# Nanobody substitutions at a helix and loop surface of NusA

An exposed methionine projects from a helix of the probable transcription termination protein NusA from Thermoplasmata, offering a flexible, nonpolar side chain among polar neighbours.

Target: MKIKLTQQEMHYMTIAEGFIHAPIIDCIERSDRITFIVPKGKLGKAIGKEARNIKRLEQIFKKEVRFVEYDEDKKQFIINLFKPFKLDKVVVNEEEKKVSVVVNARDKGKAIGKDGRNITILREIAKRQHDINELKVL

Starting nanobody: DVQLVESGGGLVQPGGSLRLSCAASESTLSRYLMAWYRQGPGEQRELVAVISPGGETNYADSVKGRFTISRDNAKNMVYLLMSNLRPEDTAVYYCNRVGGGPWGQGTQVTVSS

Computed backbone of the complex, before any changes:
Amino acid sequence: MKIKLTQQEMHYMTIAEGFIHAPIIDCIERSDRITFIVPKGKLGKAIGKEARNIKRLEQIFKKEVRFVEYDEDKKQFIINLFKPFKLDKVVVNEEEKKVSVVVNARDKGKAIGKDGRNITILREIAKRQHDINELKVL
Amino acid sequence: DVQLVESGGGLVQPGGSLRLSCAASESTLSRYLMAWYRQGPGEQRELVAVISPGGETNYADSVKGRFTISRDNAKNMVYLLMSNLRPEDTAVYYCNRVGGGPWGQGTQVTVSS
């Protein structure tokens, strides 16, 4: 599946890459949150010392900014995707392209987000980056 | 490091056309935003056109309607078709991924009567 970017998402990526000095793979804007996907090994550079780059980009965009580190390993990418929430278990069904995760019970509500806001964003990213058809929080 | 080789520049008269090419050494660039930049005499490098892996494009206002960026991901190539050239388009043109470096040598475009 080809990833399609809106004109606004291309604009966000262009500005953000100028600040973080690292490539950006993908950008998803939903509601008041912009999520950038960066290559493996580039997360620290993207965030910046003491989250400097996040803070600056949030000032410029007037929206919440998050970075997610890409990984070619599907299981590791799902772990990265749910940060800062720790996953107790990740179960991948390769044939059906489905993933189930177990999140600490204290964090489950936050991982899903109000009205499913967070999990909806994570599902879209998982579909775009790893062709995951279903991402379920148990 | 990715190597980028720009070509296709030259001397043309106002109103003329040129097609620039950019050859990338690695196929990994096929999944990034690619762009053409230009740097005129005494000026900072400016973004001219951007193309996504899926073919979505964006242009600087100064070149809209005159320039067309395209890419061939199978060949690791990016192109810039420049039409109706003006003296102000005189610059060294570079391709890179957005936010990228290092830069290639670029290709000189000179628009002069």

All structures, gains and losses described here are computed estimates, not measurements. Numbering runs sequentially along each chain, without an antibody scheme. Each design modifies the parent sequence, the best up to that point.

## Contacts across the three CDRs

Y32F/L33D/V50I alters CDR1 Tyr32, which rests on target Pro23 and Ile25, along with Leu33 and CDR2 Val50, which share target Met10. Predicted binding deteriorates sharply, and no reliable pose emerges. Placing a carboxylate against methionine may be costly, although the substitutions cannot be separated.

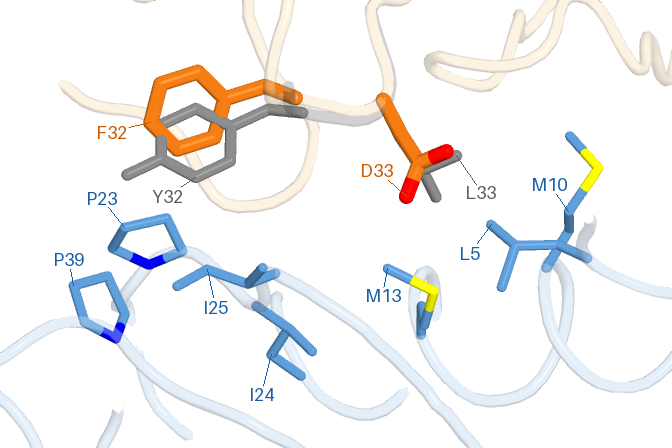
L33D and Y32F overlaid on the parent pose near target Met10, Met13 and Pro23, with old side chains gray, new ones orange and target residues blue. Throughout, dashed lines are the polar contacts of just the one model drawn; the discussion ignores those that don't recur across predictions.

R31M/Y32K/N58W replaces Tyr32, its neighbour Arg31, which grazes target Ile25 and Tyr70, and CDR2 Asn58, which hydrogen-bonds to target Gln7. The computed effect on binding is strongly negative. Placement is uncertain, but lysine may suit the nonpolar proline contact poorly.

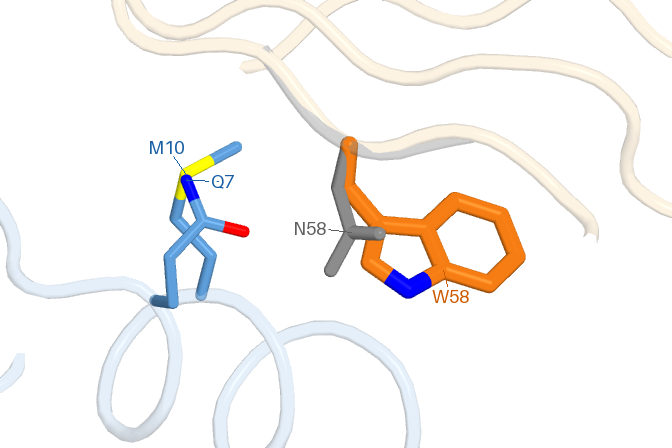
N58W overlaid on the parent pose near target Gln7 and Met10.

E56Q/N58H/R97N changes Glu56, lying against target Lys4, together with Asn58 and CDR3 Arg97, which forms a salt bridge with target Glu17. Per the model, recognition is probably much impaired. No dependable pose results, and removing the charge pair may contribute.

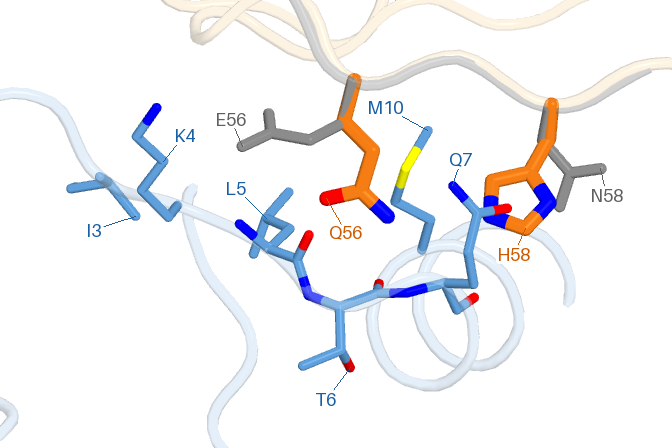
E56Q and N58H overlaid on the parent pose near target Lys4 and Gln7.

N58G/R97I/G99Y removes the side chains bonded to target Gln7 and Glu17 and enlarges Gly99, which only brushes that glutamate. The combination destabilizes the modelled complex. Lost polar bonds could be responsible, but the new geometry is unresolved.

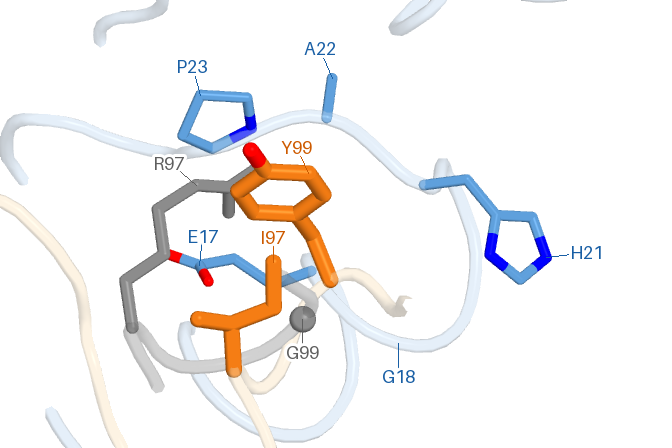
G99Y and R97I near target Glu17, His21 and Pro23.

R97N/V98L/G99D rewrites the CDR3 stretch facing target Glu17, where Val98 also meets target Thr14. The predicted verdict is a large loss, without a trustworthy pose. Removing a positive charge and adding a negative one near glutamate is plausibly unfavorable.

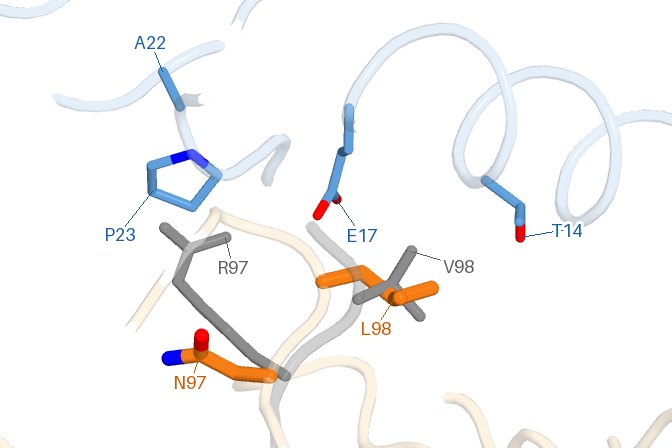
V98L and R97N overlaid on the parent pose near target Thr14 and Glu17.

## Along the target helix

N58L, still made on the starting nanobody, exchanges the amide bonded to target Gln7 for a similarly sized hydrocarbon. Predicted binding improves, and this becomes the parent sequence. Leu58 and Glu56 both gain contact with target Met10, suggesting that covering the methionine outweighs the lost hydrogen bond.

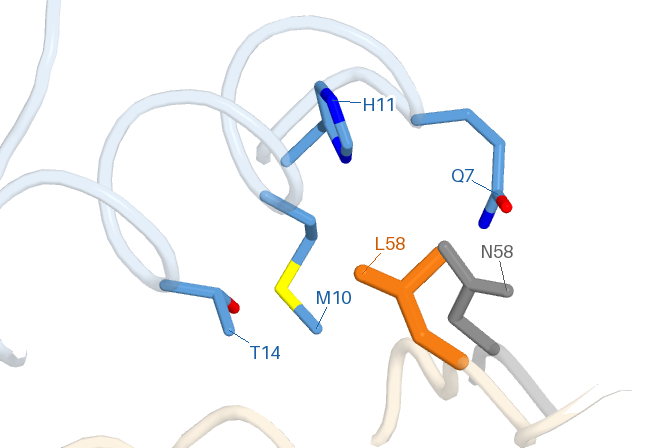
N58L near target Gln7, Met10 and His11.

R97K retains the positive charge of Arg97, which pairs with target Glu17 and leans on Pro23. The modelled effect on binding is negative. Lys97 keeps the proline contact but lacks the salt bridge, perhaps through shorter reach. Elsewhere, binder Arg31 gains target Tyr70, while binder Leu33 leaves target Met10.

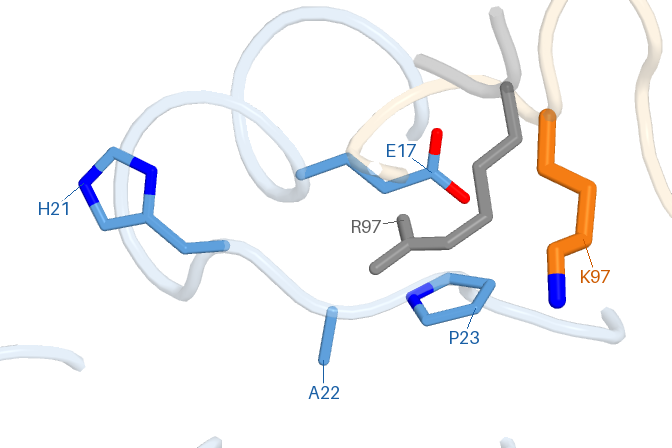
R97K near target Glu17 and Pro23.

L58W puts a bulky indole in place of the leucine touching target Met10. According to the model, this probably impairs recognition. Trp58 only skims target Gln7 and Met10, and binder Leu33 loses that methionine, so the ring seems a poorer fit.

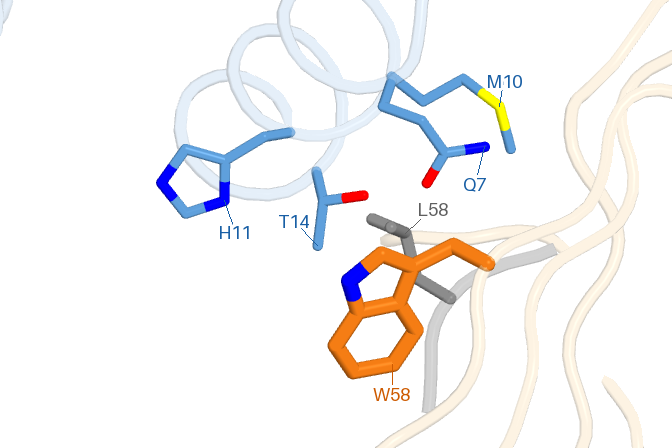
L58W near target Gln7, Met10 and His11.

G99D adds a carboxylate where glycine lightly meets target Glu17, Gly18 and His21. The substitution is predicted to destabilize the complex. In a shifted pose, Asp99 gains a backbone hydrogen bond to target Glu17 and contacts His21, Ala22 and Pro23, while binder Arg97 loses its salt bridge and proline contact. Repulsion between the now adjacent carboxylates probably helps cancel the gains.

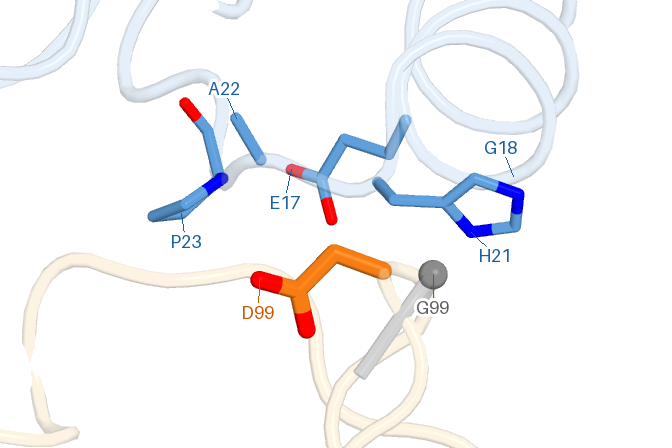
G99D near target Glu17, His21, Ala22 and Pro23.

## The loops and strand flanking the helix

E56M/R97F/V98Y replaces Glu56, which hydrogen-bonds to the target Leu5 backbone, and the Arg97 and Val98 side chains beside target Glu17. The computed result is a large loss. No pose is secure, but lost polar bonds and added bulk are both possible causes.

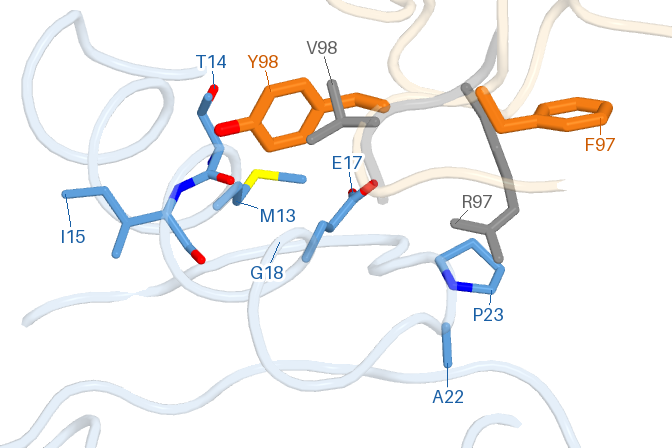
V98Y and R97F overlaid on the parent pose near target Thr14, Glu17 and Pro23.

G54Y/T57Q/G99S changes CDR2 Gly54, which has no steady partner, Thr57, whose backbone bonds to target Gln7, and the lightly engaged Gly99. Predicted binding improves greatly, and all three substitutions join the parent sequence. Tyr54 lies against target Ile3 and Leu5 and hydrogen-bonds to the Ile25 backbone, while binder Gln57 preserves the existing backbone bond. Ser99 makes a backbone hydrogen bond to target Glu17 and nestles against His21 and Ala22.

Binder Leu33 moves from target Met10 to Glu17, and binder Arg97 gives up its salt bridge and proline contact. Tyrosine may fill a vacant nonpolar patch while serine engages the loop without aspartate's charge, but no single substitution can be credited.

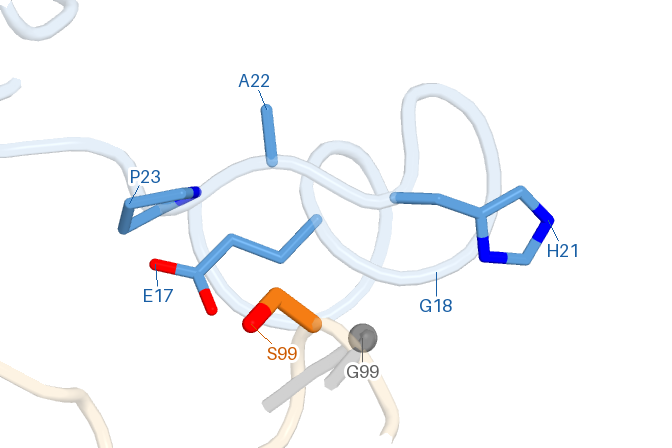
G99S near target Glu17, His21 and Ala22.

## CDR1 and CDR2 around the target methionines

L33E/I51P/L58Y alters Leu33, now against target Met13 and Glu17, Ile51, which grazes target Met10, and Leu58, against target Met10 and His11. The expected effect on binding is strongly negative, with no reliable placement. Charge repulsion, a proline-distorted backbone or the larger ring could each contribute.

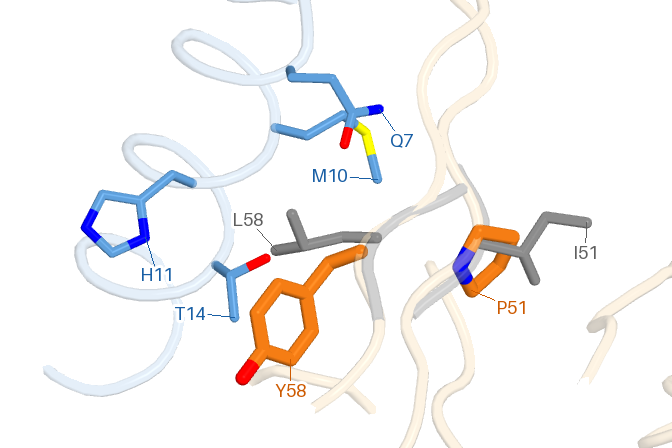
L58Y and I51P overlaid on the parent pose near target Met10 and His11.

Y32R/L33F/Y54K enlarges Leu33 and replaces the tyrosines covering target Pro23, Ile3 and Leu5. The model indicates that recognition is probably severely impaired. New contacts are uncertain, but charged chains are likely poor replacements for rings on these nonpolar surfaces.

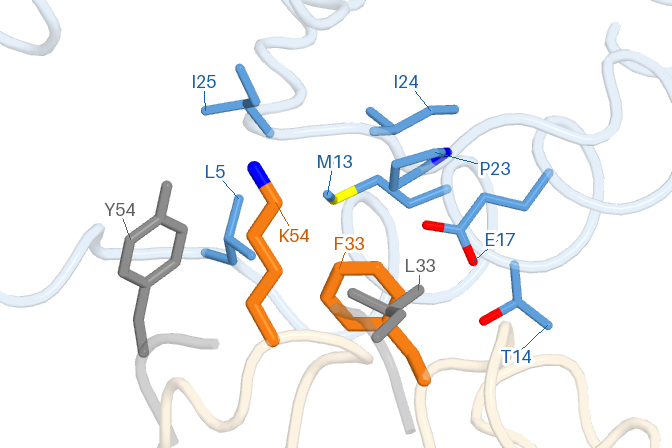
L33F and Y54K near target Leu5, Met13 and Ile25.

Y32D/Y54R/S99A replaces the same tyrosines and removes the Ser99 hydroxyl beside target Glu17. This greatly destabilizes the predicted complex, leaving its geometry undefined. Charge at the aromatic positions is again a possible cause, although the alanine's contribution is unknown.

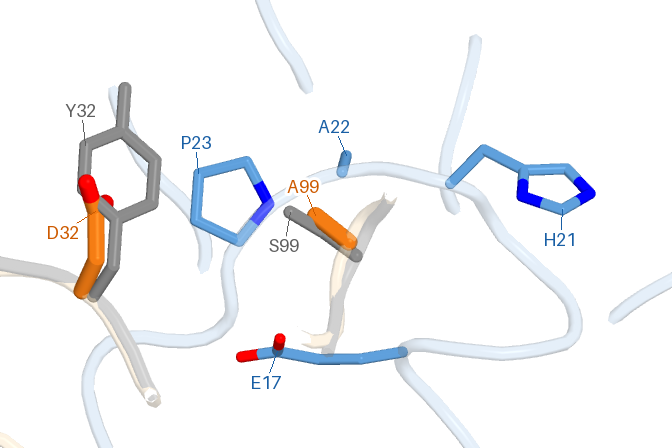
S99A and Y32D overlaid on the parent pose near target Glu17 and Pro23.

Y32I/S52L/Q57V places branched hydrocarbons at positions contacting target Pro23, Met10 and Gln7, respectively. The modelled verdict is a large loss. Leu52 may crowd the methionine, though no dependable pose confirms this.

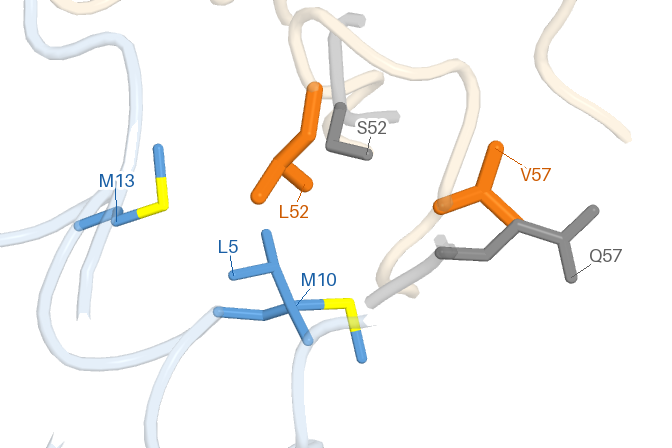
S52L and Q57V near target Leu5, Met10 and Met13.

L33I/V50R/L58F changes Leu33, beside target Met13, and Val50 and Leu58, both touching target Met10. Computed binding deteriorates sharply, and the pose is unresolved. Arginine may be too long and polar for valine's place, and phenylalanine may fit poorly, as tryptophan appears to.

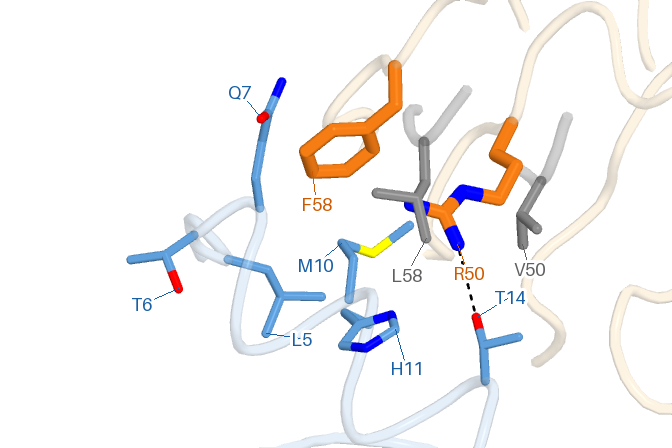
L58F and V50R near target Gln7, Met10 and His11.

S52T adds a methyl group to the serine resting against target Met10. The predicted effect on binding is strongly negative. Thr52 contacts target Leu5 and Met10, but binder Val50, Tyr54 and Glu56 lose target Met10, Leu5 and Lys4, respectively. Even this small addition appears to displace its neighbours.

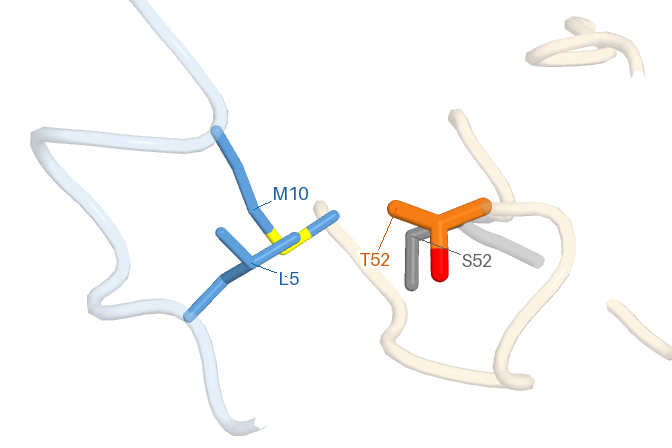
S52T near target Leu5 and Met10.

## The complete interface

The best design carries G54Y/T57Q/N58L/G99S. Its modelled interface is confident, and it is predicted to bind far better than the starting nanobody.

Final sequence: DVQLVESGGGLVQPGGSLRLSCAASESTLSRYLMAWYRQGPGEQRELVAVISPYGEQLYADSVKGRFTISRDNAKNMVYLLMSNLRPEDTAVYYCNRVSGGPWGQGTQVTVSS

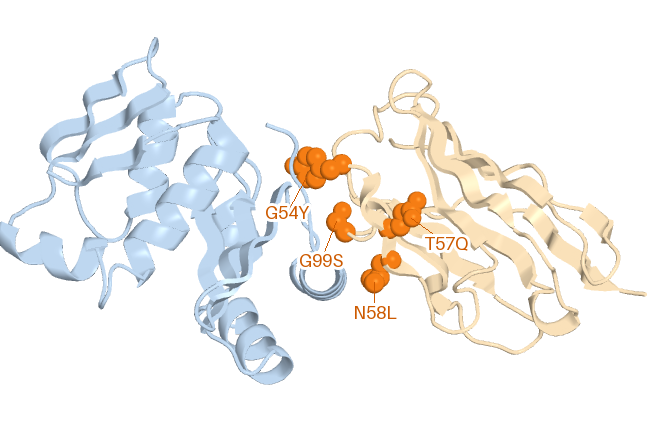
The final complex, with the target pale blue, the binder pale orange and the side chains changed from the start as orange spheres.

The predictions favor a binder whose CDR2 surrounds target Met10 with aliphatic Leu58 and Val50, a small Ser52, and Glu56, which also bonds to the target Leu5 backbone. The favored design adds aromatic cover from Tyr54 over target Ile3 and Leu5 and from Tyr32 over target Pro23. Nonpolar Leu33 and Val98 lie along the target helix, while Gln57 and a small, neutral Ser99 supply backbone hydrogen bonds. Of these preferences, those at binder positions 52 and 58 have the most direct support.

The predictions disfavor extra bulk at binder position 52, a large ring at 58 and an acid at 99. Combined substitutions also argue, less directly, against charges at 32, 33, 50 and 54. Arginine is preferred to lysine at 97 while it pairs with target Glu17, but the best predicted interface does without that salt bridge.